Interviewer: The target is the ElaA protein from Actinomycetes, possibly one domain of it: MPLTIETRTADTITAAELYPLLRLRVDVFVVEQTCPYPDLDGRDLLPDTLQVWAHEDGEVLGCIRVLGAGTPEPAIGRVATAGPARGRGVAAALIERGIELCGPDATIHLHAQAHLEGWYGRFGFERAGADYDEDGIPHVPMTRVPRTARG

The starting minibinder is: SLYEKIKKAIEKGDDSYAKLLKAYVKEVAKKYGLKESYVKQLESLIEMIKISKKEHKLVLVELLFEVVELLIKKN

Designer: All structures and binding effects here are computational predictions, with no experimental measurements behind them.

Interviewer: The first mutant is E62P+E66Q. Binder E62 has no steady contact, while E66 hydrogen-bonds to target Y19 and forms a salt bridge with target R23. Is it predicted to bind more poorly than the start?

Designer: Yes, far more poorly, and no reliable pose emerges. Proline probably disrupts helix 4, and glutamine lacks the charge that pairs with R23. Either could be responsible.

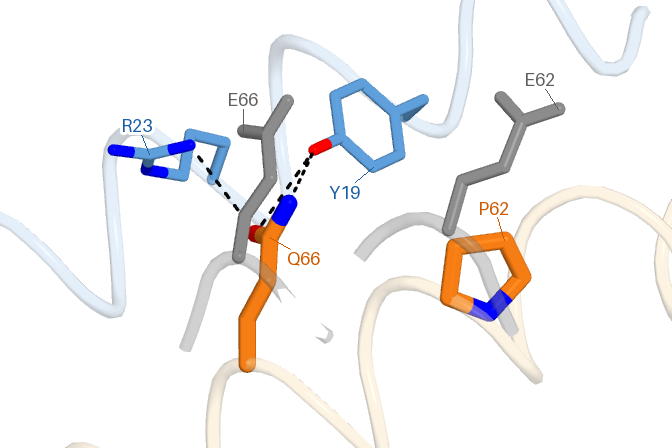
E66Q and E62P near target Y19 and R23, with old side chains gray, new ones orange and target residues blue. In every panel, a dashed line is a polar contact in that particular model; the text counts only contacts that most of the models share.

Interviewer: Evaluate S37A+V67T. Binder S37 grazes target P36, and V67 packs against target V26. Is predicted binding better, worse or equivalent?

Designer: Better, so this becomes the baseline. A37 has no steady contact, and T67, similar in shape to valine, still meets V26. Binder S44 gains a hydrogen bond to the target's L40 backbone, and binder L71 reaches target V30. The helices may settle more snugly, though neither change can be credited alone.

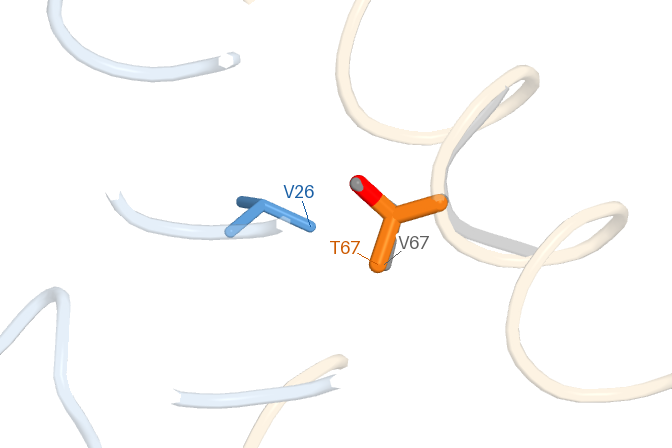
V67T beside target V26.

Interviewer: Binder Q41 rests on target V30 and P38 and hydrogen-bonds to the backbone of C35, Y37 and D39. Binder V59 sits against target A15 and Y19. Is Q41N+V59A bad news for predicted binding?

Designer: Yes, it suffers. N41 bonds to the backbone at P36, Y37 and D39 but loses V30, while A59 only skims its partners. Both side chains are shorter, so reduced packing is a plausible cause.

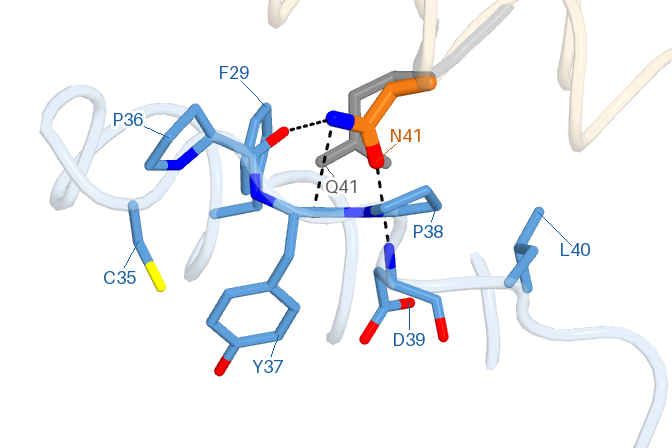
Q41N among target F29 and residues C35 through L40.

Interviewer: Binder L45 touches target L40, and binder L63 lies against target Y19, L22 and R23. Is L45I+L63E expected to bind more poorly than the baseline?

Designer: Yes, much more poorly, with no dependable pose. Putting a charge into a largely hydrophobic contact is probably costly, even with R23 nearby, though L45I may contribute.

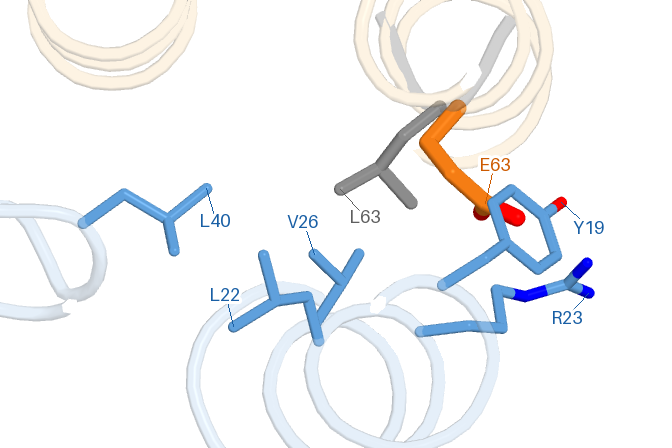
L63E laid onto the earlier design's pose, with target Y19, L22, R23, V26 and L40.

Interviewer: Take L63F alone, replacing that same leucine against target Y19, L22 and R23. Is the prediction better, worse or equivalent?

Designer: Far worse, again without a convincing pose. This isolates position 63 and suggests that being hydrophobic is not enough. A broad, rigid ring probably fits badly where the branched leucine sits.

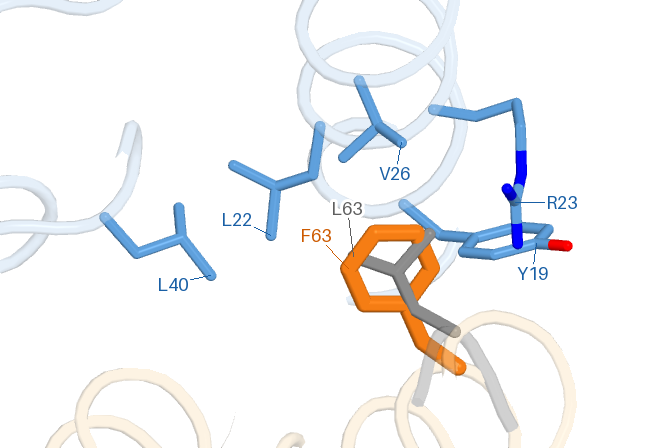
L63F with target Y19, L22, R23, V26 and L40.

Interviewer: Binder S44 touches target P38 and bonds to the L40 backbone, while binder E62 brushes target Y19. Does S44V+E62M spell trouble for modelled binding?

Designer: Yes, it drops sharply. V44 only brushes L40, and M62 remains marginal at Y19. Binder Q41 and L71 lose target V30, and T67 loses target V26. Valine has no hydroxyl for the hydrogen bond and may crowd the loop, but its effect isn't separated from methionine's.

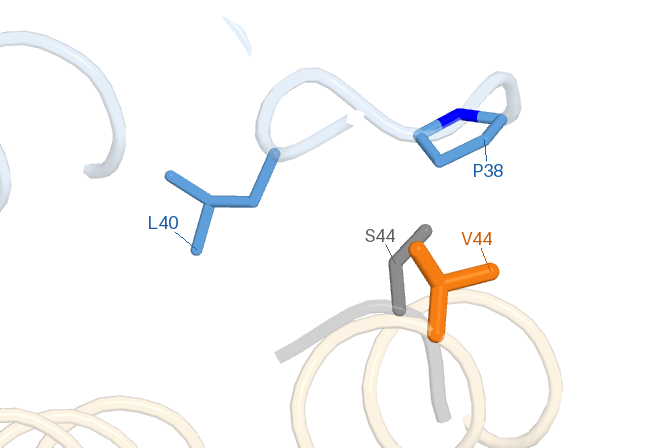
S44V beside target P38 and L40.

Interviewer: Next is L63F+L70H. Binder L63 contacts target Y19, L22 and R23, and L70 contacts target R23 and V31. Is this a poorer binder in the prediction?

Designer: Yes, by a wide margin. F63 touches target Y19, L22 and L40, and H70 trades V31 for a hydrogen bond to target D27. Binder M48 and H56 gain some contacts and lose others, including H56's bond to the target's I13 backbone. Since L63F is damaging alone, histidine evidently fails to rescue it.

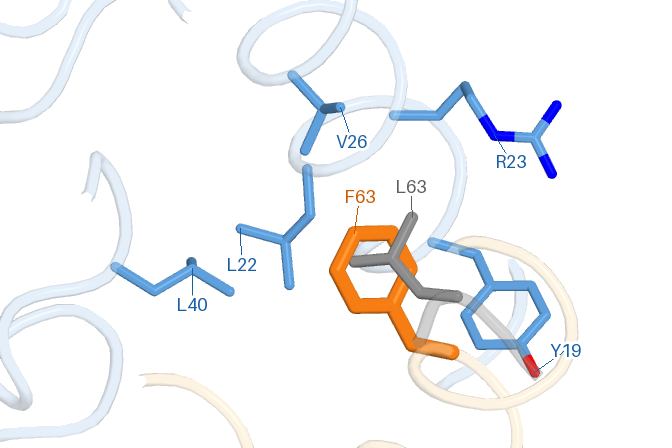
L63F among target Y19, L22, R23, V26 and L40.

Interviewer: How does L63Y+L70I rate, replacing those same leucines along the target helix from Y19 to V31?

Designer: Predicted binding is far worse, and no pose is trustworthy. Tyrosine probably shares phenylalanine's shape problem. That leaves little to conclude about isoleucine at 70.

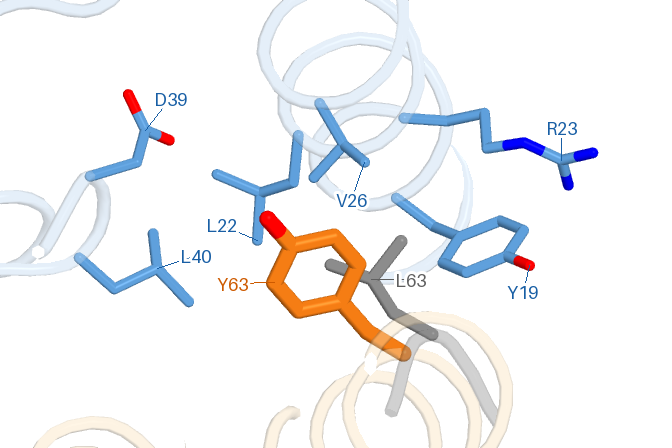
L63Y with target Y19, L22, R23, V26, D39 and L40.

Interviewer: In the baseline, binder E66 makes a salt bridge with target R23. Is E66D bad news for computed binding?

Designer: No, good news: it rises, and D66 is carried forward. Aspartate keeps the salt bridge and adds a hydrogen bond to target Y19, while binder L60 now meets target L18. The shorter acid likely holds its charge between both partners with less flexibility to give up.

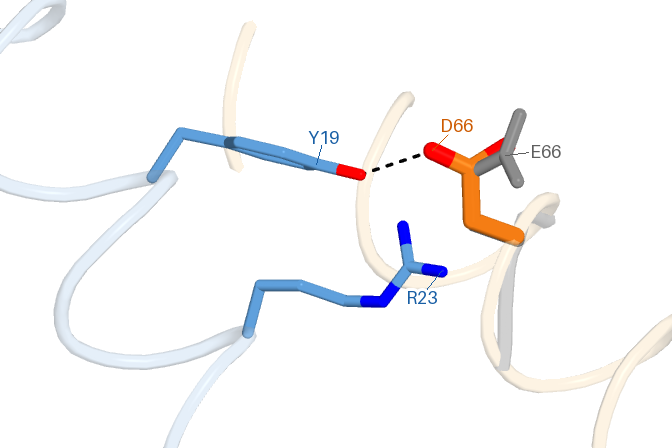
E66D beside target Y19 and R23.

Interviewer: Binder V59 packs against target A15 and Y19, and L70 against target V31. Is V59L+L70A predicted to be poorer than this baseline?

Designer: Yes, much poorer. L59 keeps only A15, A70 hardly reaches V31, and binder L60 loses target L18. Enlarging one side chain while shrinking the other may unseat helix 4, though their shares are unknown.

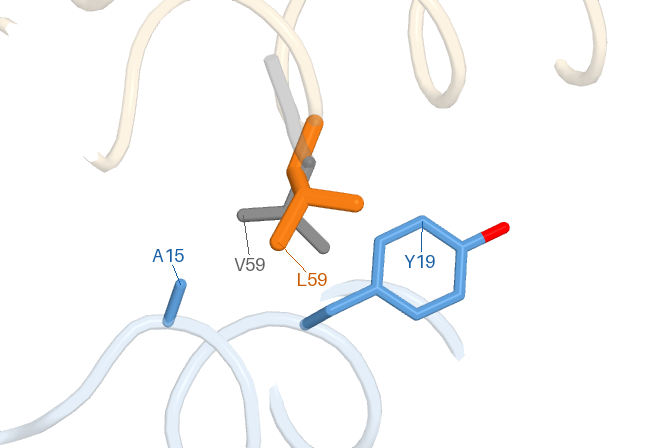
V59L beside target A15 and Y19.

Interviewer: Evaluate K53V+L63H. Binder K53, in a loop, bonds to the target's D11 backbone, and L63 has its usual partners, target Y19, L22 and R23. Which way does the prediction go?

Designer: Far worse, and the pose shifts. V53 has no steady contact, H63 moves to target V30 and L40, and binder H56 loses target I13, A15 and L18. A polar ring probably suits leucine's site poorly, and losing the loop's bond may add to the damage.

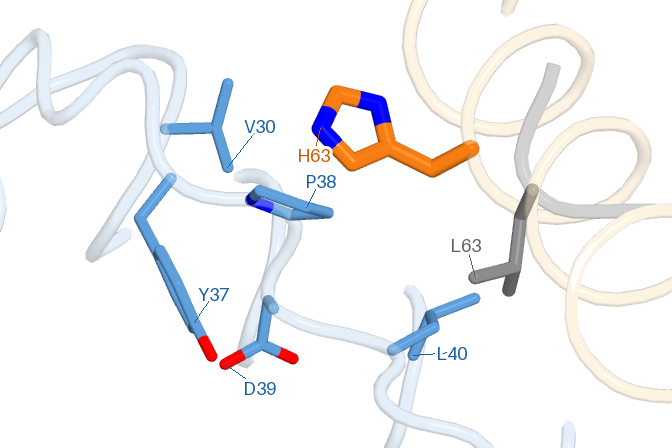
L63H, with the old binder laid onto the new pose, near target V30 and Y37 through L40.

Interviewer: Binder Q41 now touches target P38 and bonds to the Y37 and D39 backbone. Does Q41N by itself hurt predicted binding?

Designer: No, it is about neutral, and the baseline keeps glutamine. N41 retains the D39 bond and touches target V30, but gives up Y37 and P38. The smaller amide seems to make a roughly even trade in this setting.

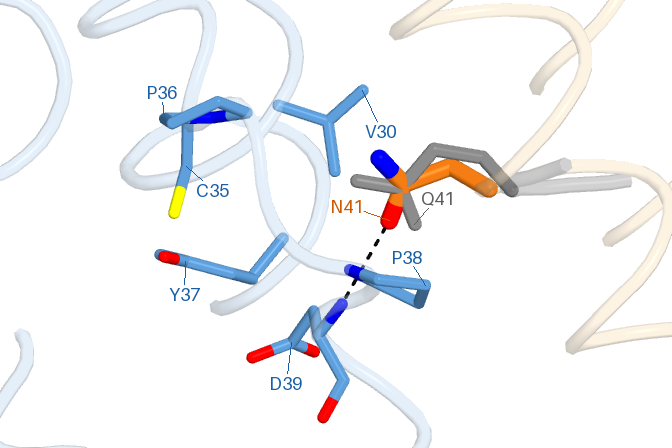
Q41N with target V30 and C35 through D39.

Interviewer: Binder L45 rests on target L40, and V59 on target A15 and Y19. Is L45F+V59I a weaker binder in the model?

Designer: Yes, weaker. Both new residues keep those partners, but binder L60 loses target L18. Extra bulk may nudge the helices outward, although the contacts don't reveal which change matters.

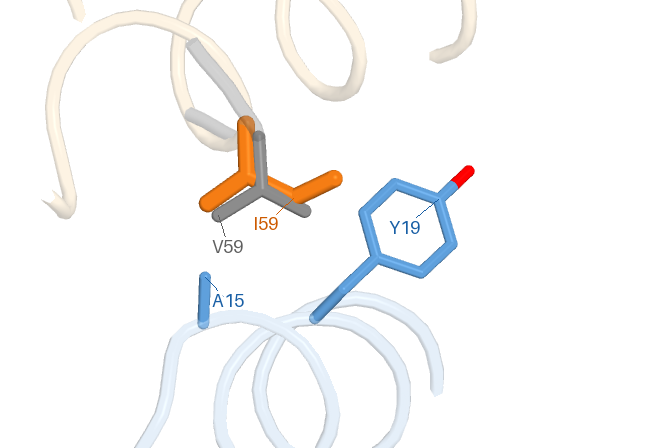
V59I beside target A15 and Y19.

Interviewer: What about A37N, where the binder's alanine just grazes target P36? Better, worse or equivalent?

Designer: Equivalent in predicted binding, so alanine stays. N37 does pack against P36, but an added contact at the rim apparently counts for little.

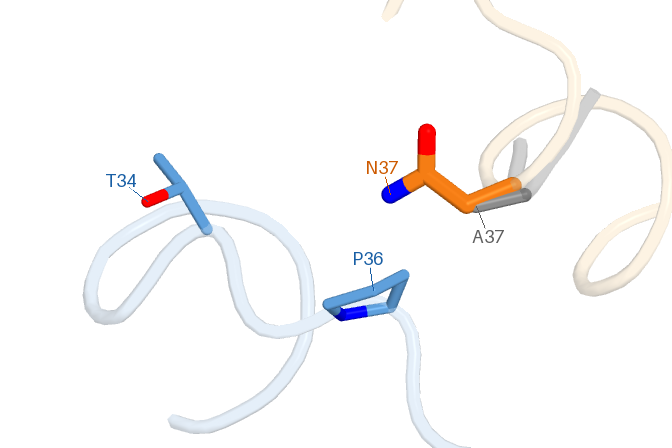
A37N near target T34 and P36.

Interviewer: Binder K7 has no steady target contact, and M48 lies against target L22, L40 and L45. Is K7F+M48F bad news for expected binding?

Designer: No, it improves, and both changes enter the baseline. F48 contacts target L40, D44 and L45, while F7 stays off the interface. Binder L63 adds target V26, though S44 loses its backbone bond. The ring at 48 plausibly covers this patch well, but an indirect effect of F7 can't be excluded.

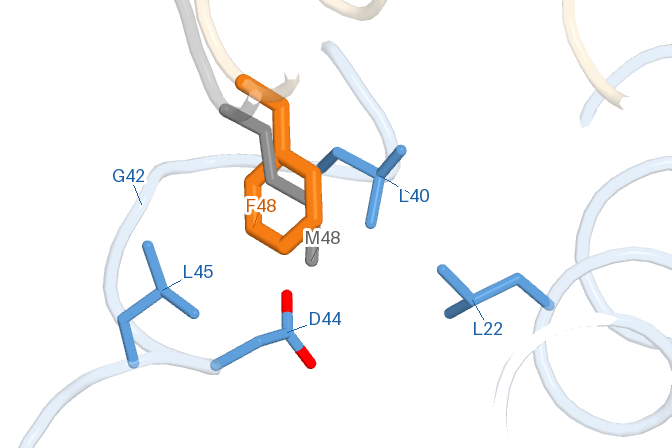
M48F with target L22, L40, G42, D44 and L45.

Interviewer: Binder F48 covers target L40, D44 and L45, and L63 touches target Y19, L22, R23 and V26. Is F48H+L63W predicted to bind more poorly?

Designer: Yes, far more poorly, with no credible pose. Histidine makes 48 more polar, and tryptophan puts a still larger ring at 63. Either could disrupt the hydrophobic center of the interface.

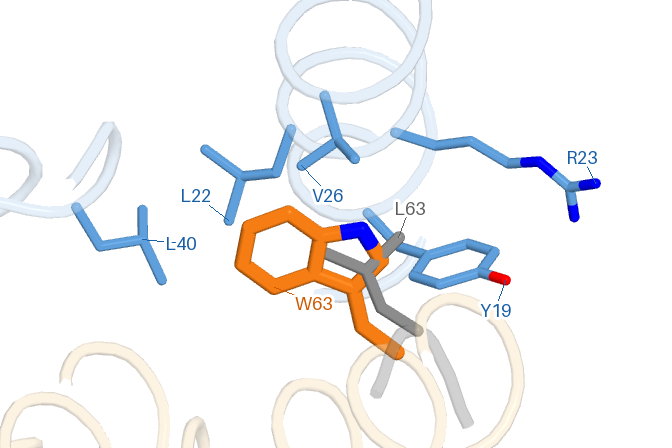
L63W with target Y19, L22, R23, V26 and L40.

Interviewer: Consider Q41N on this baseline, where binder Q41 touches target V30 and P38 and bonds to the C35, Y37 and D39 backbone. Better, worse or equivalent?

Designer: Worse in the prediction. N41 keeps only the Y37 bond. Binder A37, Y38 and F48 pick up contacts, but L60, L63 and L71 lose target L18, V26 and V30, respectively. Glutamine does more here than when this change was neutral, which may explain why shortening it now costs something.

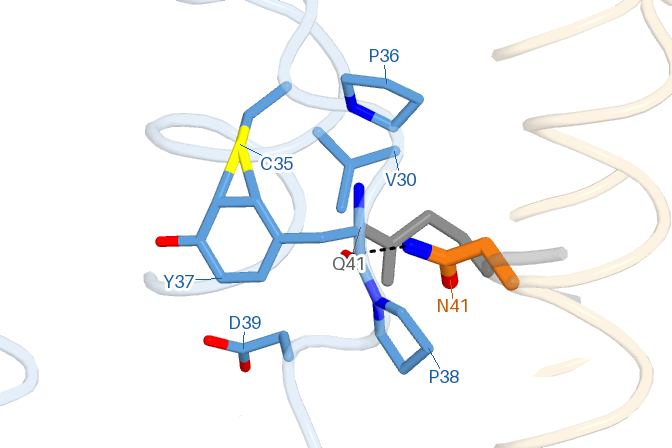
Q41N among target V30 and C35 through D39.

Interviewer: Which design comes out best overall?

Designer: The one carrying K7F+S37A+M48F+E66D+V67T. It is predicted to bind far better than the start, with a confidently modelled interface.

Its sequence is: SLYEKIFKAIEKGDDSYAKLLKAYVKEVAKKYGLKEAYVKQLESLIEFIKISKKEHKLVLVELLFDTVELLIKKN

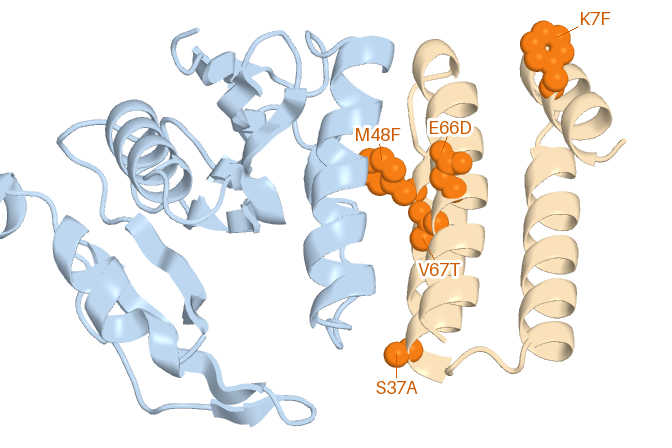
The whole final complex, with the target pale blue, the binder pale orange and side chains that differ from the start as orange spheres.

Interviewer: So what does this target want from a binder?

Designer: The predictions favor closely fitted side chains on two helices. On binder helix 4, leucine at 63 sits against target Y19, L22, R23 and V26, and every mutant replacing it fares far worse. Beside it, a short acid at 66 pairs with target R23 and Y19. Binder V59, L60, T67, L70 and L71 extend the packing from target A15 to V31, while K53 and H56 bond to the target backbone at D11 and I13.

On binder helix 3, they favor glutamine at 41 to reach the backbone of the target's C35 to D39 loop, a small serine at 44, and hydrophobic L45 and F48 over target L40.

They argue against rings or charge at 63 and, in the best design, a shorter amide at 41. Proline within helix 4, valine at 44, resizing 59 and trimming 70 also look unfavorable, though that evidence comes only from paired changes.